Target, dynein light chain from the fungal group leotiomyceta: MASEKSDTHKQEAQIKSADMSEEMQQEAIEVATMAMEQFTIEKDIAQYIKKEFDSRKGATWHCIVGRNFGSFVTHETKHFIYFYLGHCAILLFKTQ

Starting binder, a nanobody: EVQLVESGGGLVQAGGSLRLSCVASGITISNHLTAWYRQPPGNERDWVATIFGKLTIYADSVKGRFTVSRDNAKNTLYLQMNSLEPEDTATYYCWDENSDIWGQGTLVTVSS

Backbone model:
Amino acid sequence: MASEKSDTHKQEAQIKSADMSEEMQQEAIEVATMAMEQFTIEKDIAQYIKKEFDSRKGATWHCIVGRNFGSFVTHETKHFIYFYLGHCAILLFKTQ
Amino acid sequence: EVQLVESGGGLVQAGGSLRLSCVASGITISNHLTAWYRQPPGNERDWVATIFGKLTIYADSVKGRFTVSRDNAKNTLYLQMNSLEPEDTATYYCWDENSDIWGQGTLVTVSS
Repeated sequence: MASEKSDTHKQEAQIKSADMSEEMQQEAIEVATMAMEQFTIEKDIAQYIKKEFDSRKGATWHCIVGRNFGSFVTHETKHFIYFYLGHCAILLFKTQ
Repeated sequence: EVQLVESGGGLVQAGGSLRLSCVASGITISNHLTAWYRQPPGNERDWVATIFGKLTIYADSVKGRFTVSRDNAKNTLYLQMNSLEPEDTATYYCWDENSDIWGQGTLVTVSS
């Protein structure tokens, strides 16, 4: 039973699309929360998330962070999540 | 030595077009995730567009006006900017994910 007082900076995520386990989706949101607590520049947020997932899950992950994404087309990804967290739109995916 | 060098910036009237180039040397970027960012005067550096293989993705503010592309033979990333607005005034930087290297930037000024 987690205490509400220990999770002071958790933001609500809005998952737009995902192709990964629910556990991995929650891990992506956790890591993104940690990145946004440390960095304000979108590239730095993205690189933090990418590097953390590379470390935890093996290479190779990629992350894009912006305020809103225009249309895009993904072809081949192994794992994929597209979500909003705070003011950030976040795309995180793995390739081989 | 690894470098990214942007060029093609300048002064342009609203509604005009510019094409930016980013030439990579010391690394090959053909299989990299590479991106354009911009820093408006007095503001932080914001993401604009990314290319990785066939994936292209754009900030909503530039969708339909900007096109990112890459010429692998020239080891060069491009940003075609059409229908420019004064709000597009910024220093534009290219970035390579693998090396985590920025270029030095090229200034785009869009006058009304």

The site combined a helical patch (target E42, K43, Q47, K50), a largely hydrophobic strand surface (H62, I64, L91, F93) and a loop running from R67 to T74. Numbering is sequential along each chain rather than by an antibody scheme, and every substitution is in the binder. None of these nanobodies was made or assayed, so structures and outcomes alike are computed.

The first round was L55I+E97F. Binder L55, in CDR2, rested against target F72 and F93, while E97, in CDR3, lay against target K50 and hydrogen-bonded to H62. The variant came out far behind in the prediction, with no reliable binding pose, and the starting design remained the parent sequence. Phenylalanine cannot supply glutamate's hydrogen bond, though the branching of isoleucine may also have fitted poorly.

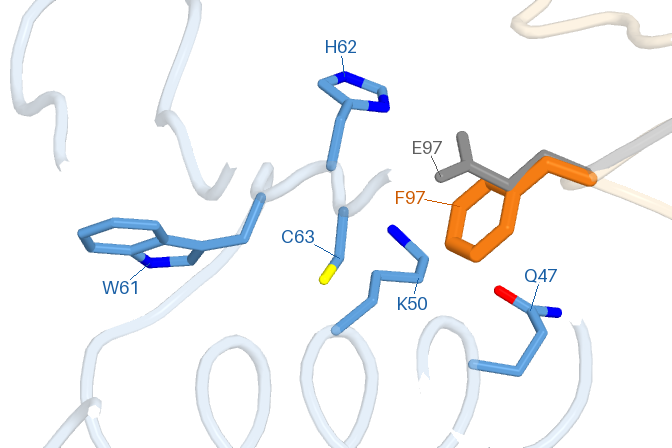
E97F overlaid on the parent's pose near target Q47, K50 and H62, with the old side chain gray, the new one orange and target residues blue. Each close-up shows one of several predicted models, with close polar atoms joined by dashes; the discussion ignores those that don't recur across predictions.

L55I+E97Y+D100R changed the same positions along with binder D100, which formed a salt bridge with target K43. This too fell far behind in the prediction, and its placement was uncertain. Arginine would bring a positive charge toward a lysine-rich helix, a plausible but unisolated cause.

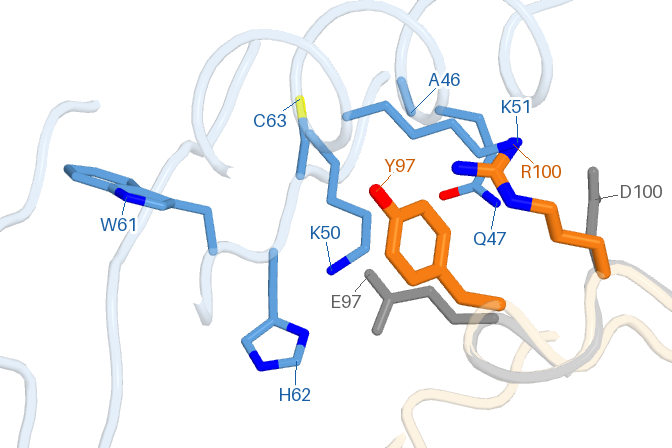
E97Y and D100R overlaid on the parent's pose near target Q47, K50, K51 and H62.

Next came L33D+K54H+W95Y. Binder L33, in CDR1, touched target H62 and I64, K54 grazed H75, and W95, in CDR3, leaned on K43 and Q47. The prediction put the variant far behind and could not settle on a complex. Burying aspartate against I64 would probably be costly, and tyrosine offers less surface than tryptophan.

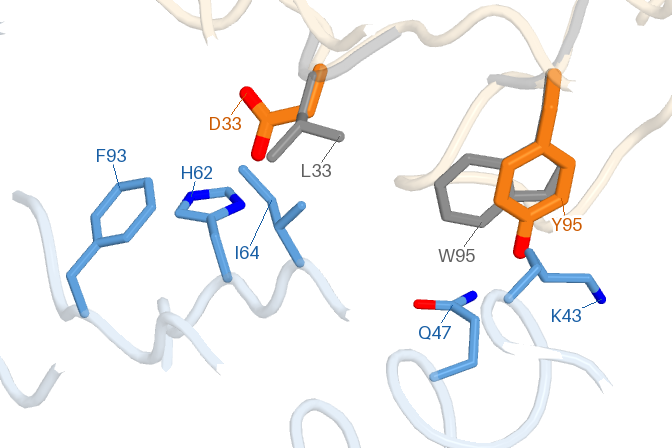
L33D and W95Y overlaid on the parent's pose near target K43, Q47, H62 and I64.

F52G+Y58F altered two CDR2 residues. F52 covered target H62, F93 and T95, and Y58 made a backbone-to-backbone hydrogen bond with target G70. The pair came out far behind, without a dependable predicted pose. Phenylalanine could in principle keep that backbone bond, so suspicion falls more readily on glycine, which removes a side chain and loosens the loop.

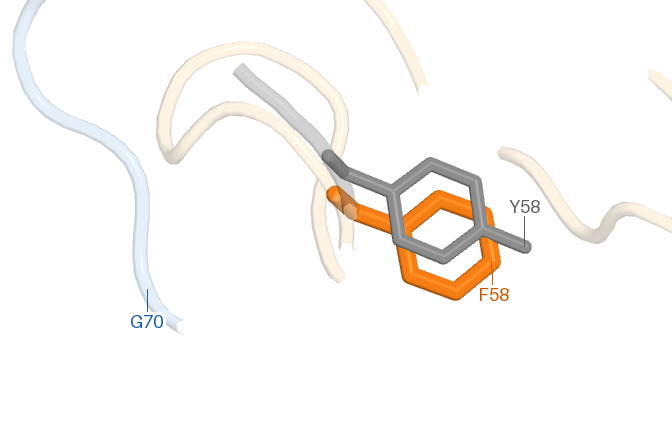
Y58F beside target G70.

In I57L+W95Q, the original CDR2 isoleucine sat against target F69 and F72, and the tryptophan against K43 and Q47. The result was far behind in the prediction, with no well-defined docking. Glutamine gives up a broad ring, and leucine's different shape may have mattered too.

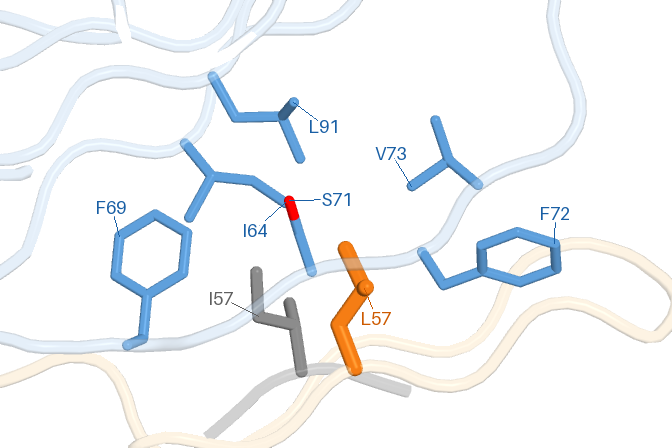
I57L among target I64, F69, F72 and L91.

T50S+I57D paired binder T50, which touched target I64, with the isoleucine beside F69 and F72. It finished far behind, and no convincing complex was predicted. Serine drops a methyl group and aspartate puts a charge beside aromatic rings, so both probably eroded the hydrophobic contact.

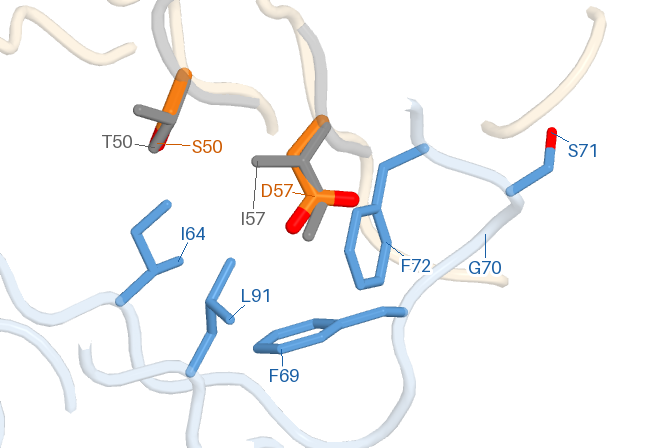
T50S and I57D overlaid on the parent's pose near target I64, F69 and F72.

L55K+Y58H replaced the leucine on target F72 and F93 and the tyrosine backbone-bonded to G70. The prediction left it far behind, its position on the target unresolved. Lysine's charged tip seems ill suited to that nonpolar patch, although histidine may share the blame.

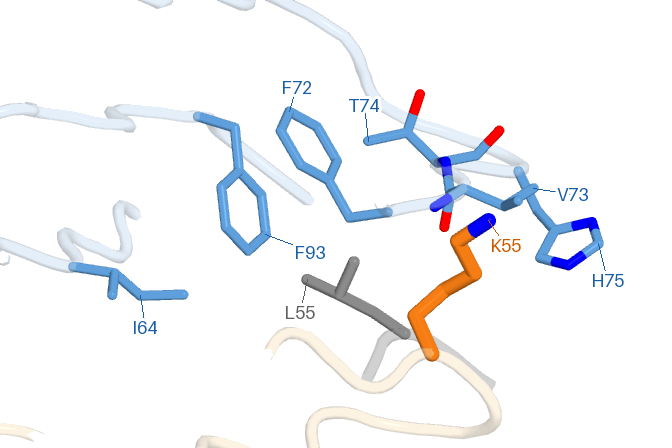
L55K overlaid on the parent's pose near target I64, F72 and F93.

F52R+Y58H combined the same change beside target G70 with replacement of the ring on H62, F93 and T95. This variant also came out far behind, lacking a trustworthy predicted pose. Partly burying arginine against F93 could explain it, but again Y58H was not separated out.

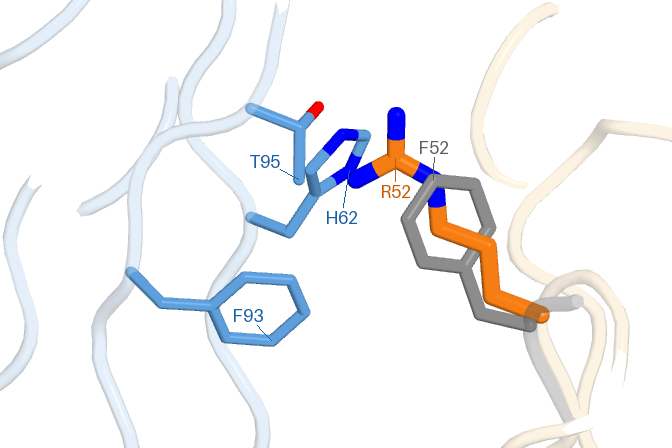
F52R overlaid on the parent's pose near target H62, F93 and T95.

The following round, T50L+Y58F, changed the binder residues touching target I64 and G70. It landed far behind in the prediction, with no clear binding mode. Leucine may be too bulky for threonine's place, or the tyrosine hydroxyl may have a role that the contacts did not reveal.

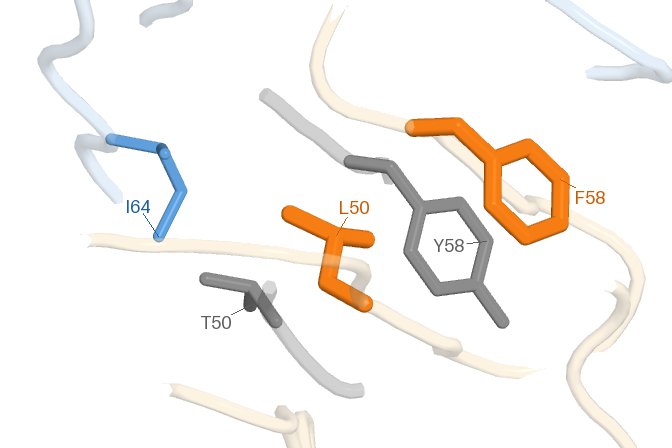
T50L and Y58F, with target I64.

L55Y+Y58F exchanged the leucine against target F72 and F93 and the tyrosine next to G70. The prediction placed it far behind and gave no firm pose. A hydroxyl at position 55 might be hard to bury, but Y58F had now appeared in several setbacks and could itself be responsible.

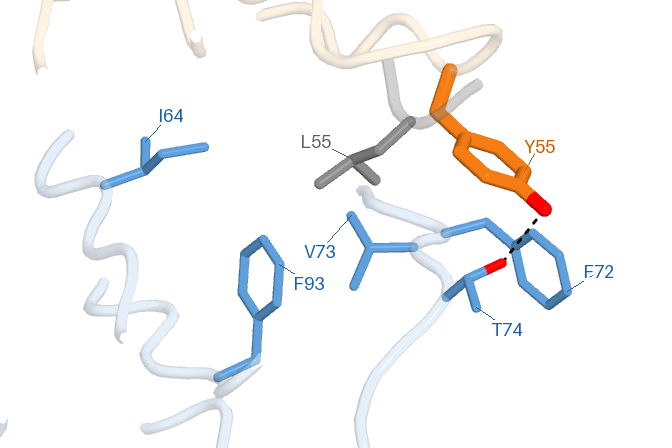
L55Y near target I64, F72, T74 and F93.

T56D+E97T+D100F changed binder T56, which only brushed target F72, together with the acids facing K50 and H62 (E97) and K43 (D100). It came out far behind in the prediction and could not be placed with confidence. Removing both carboxylates from the basic helix was a likely cost. The parent sequence was still the starting design.

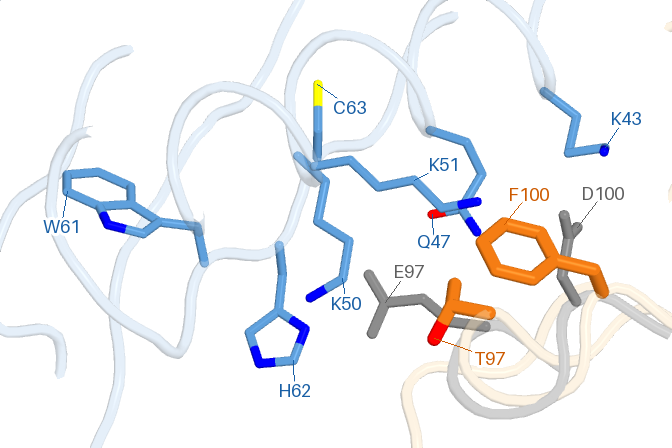
E97T and D100F overlaid on the parent's pose near target K43, Q47, K50 and H62.

Then came F52L+L55F+A59R, all in CDR2. F52 lay on target H62, F93 and T95, L55 on F72 and F93, and A59 at the fringe of N68. This variant came out ahead in the prediction, and all three substitutions entered the parent sequence.

Binder L52 kept target H62 and F93 but let go of T95. F55 held F72 and F93 and also reached I64 and L91, while R59 only skimmed N68 and G70. Elsewhere, binder E97 gained a backbone hydrogen bond to Q47 and a salt bridge with K50, and binder D46 lost its salt bridge with R67. A nonpolar ring at 55 probably filled the hydrophobic patch better, perhaps given room by the smaller residue at 52, though no substitution was tested alone.

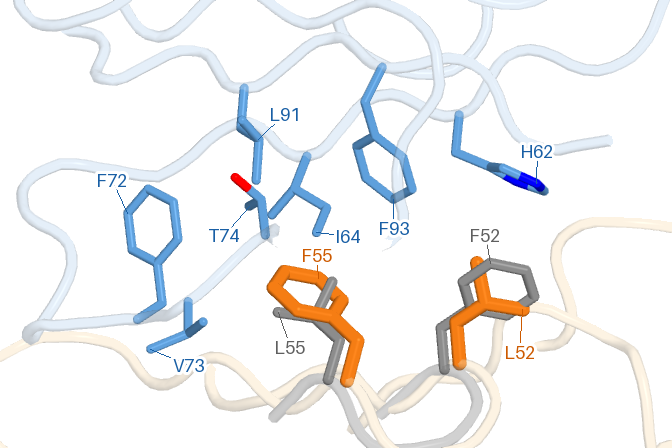
F52L and L55F against target H62, I64, F72, L91 and F93.

On this new parent, L52F+R59E+D100W changed the leucine on target H62 and F93, the arginine near N68 and G70, and the aspartate that paired with K43 and touched Q47. It dropped far behind in the prediction and was discarded. F52 touched only F93, E59 barely reached R67 and N68, and W100 lay against K51 with the salt bridge gone. Binder F55 also lost F93, and W95 and E97 lost their links to Q47. Rings at both 52 and 55 may have crowded each other while CDR3 lost a charged anchor.

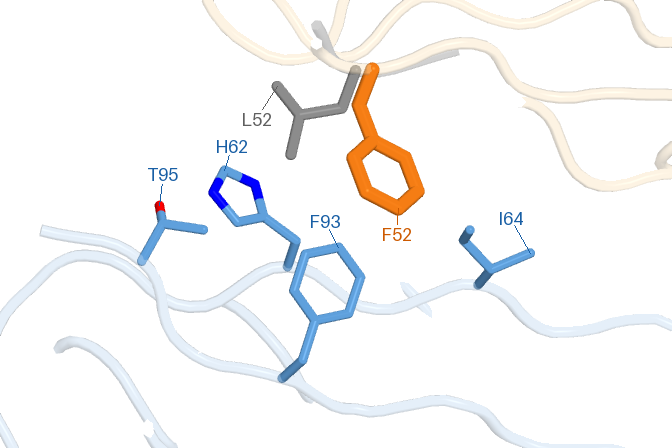
L52F near target H62, I64, F93 and T95.

T56R+R59Y changed two peripheral residues, T56 brushing target F72 and R59 brushing N68 and G70. The pair came out ahead in the prediction and was carried forward as the parent sequence. R56 still hardly touched F72, but Y59 settled against R67 and N68. Binder D60 stopped packing on N68 and traded its backbone-to-backbone bond there for another backbone hydrogen bond to the same residue. The tyrosine ring, a good surface for arginine and asparagine side chains, is the likelier contributor, although R56 may have helped.

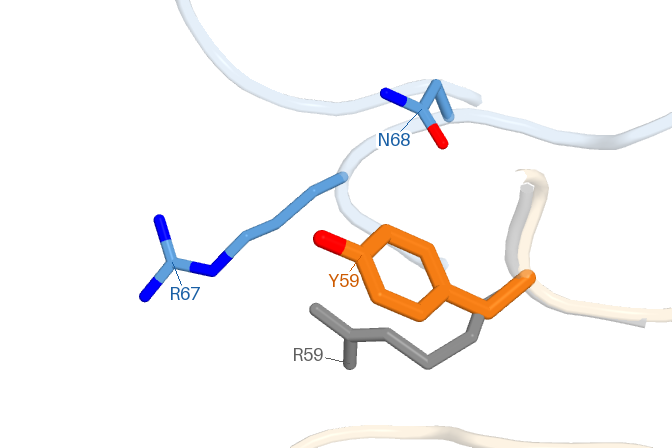
R59Y beside target R67 and N68.

In G53S+R56E+Y59R, binder G53 had no lasting target contact, R56 grazed F72, and Y59 rested on R67 and N68. The prediction set this variant far behind, so the parent stayed. Neither S53 nor E56 held a steady contact, and R59 only skimmed R67 and N68. Binder F55 lost F72, and the hydrogen bonds from Y58 to G70 and D60 to N68 disappeared. Since an earlier parent had tolerated R59, the wider disruption may reflect serine constraining the CDR2 turn or the charge reversal at 56.

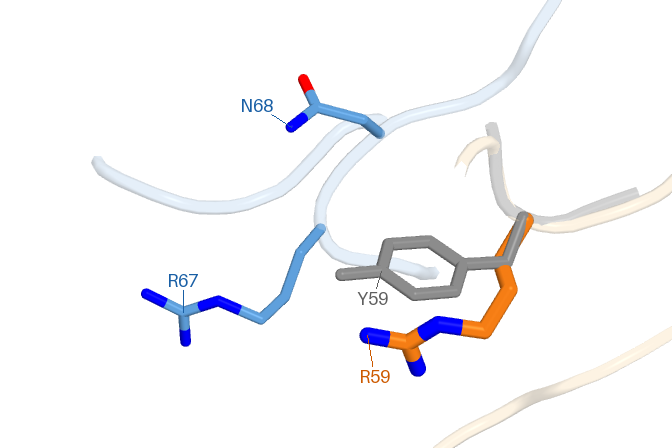
Y59R beside target R67 and N68.

L52P+F55L+N98D replaced the leucine on target H62 and F93, the phenylalanine now spanning F72, V73, T74, L91 and F93, and a CDR3 asparagine with no regular contact. It came out far behind in the prediction, without a credible pose, and was not kept. Proline may have distorted CDR2 while leucine covered less of the patch.

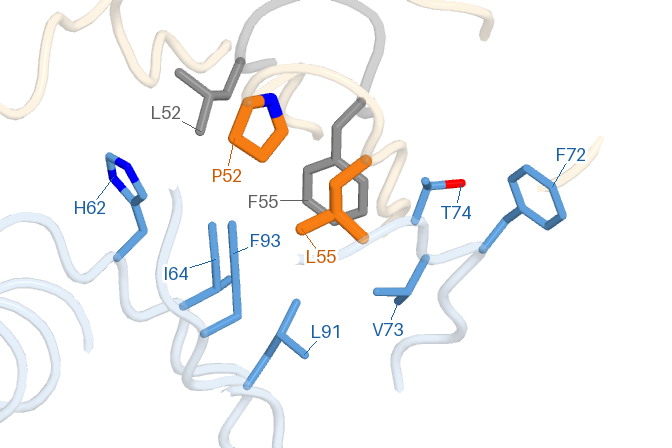
L52P and F55L near target H62, I64, F72, L91 and F93.

The best design overall was therefore the parent sequence carrying F52L+L55F+T56R+A59Y, which came out far ahead of the start in the prediction and had a confidently modelled interface. In that model the salt bridge from binder D46 to target R67 was back, and the one from E97 to K50 was absent.

Final binder: EVQLVESGGGLVQAGGSLRLSCVASGITISNHLTAWYRQPPGNERDWVATILGKFRIYYDSVKGRFTVSRDNAKNTLYLQMNSLEPEDTATYYCWDENSDIWGQGTLVTVSS

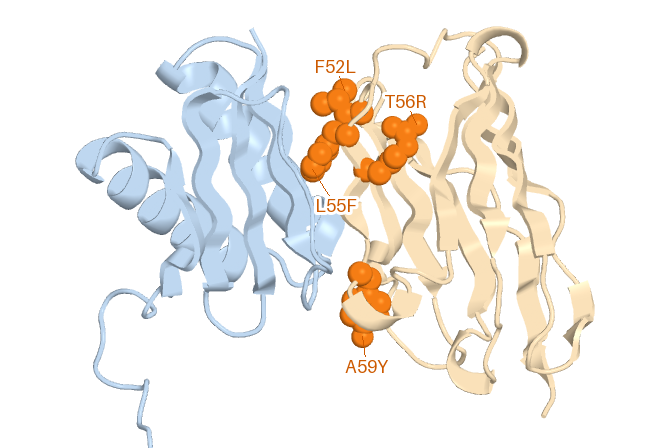
The final complex, with the target pale blue, the binder pale orange and side chains that differ from the start as orange spheres.

For this target, the predictions favor a closely fitted nonpolar face over H62, I64, F69, F72, L91 and F93. On the binder, that means leucine at 52 paired with phenylalanine at 55, supported by L33, W47, T50 and I57. Along the target's R67 to G70 loop, they favor tyrosine at 59 and intact backbone hydrogen bonds from Y58 and D60. At the helix, they favor keeping W95 against K43 and Q47, D100 paired with K43, and E97 beside K50 and bonded to H62.

The predictions disfavor charges in the hydrophobic face, glycine or proline at 52, replacement of Y58 and loss of the CDR3 acids. Because substitutions always came in groups, these preferences rest on combinations and remain inferences for any single position.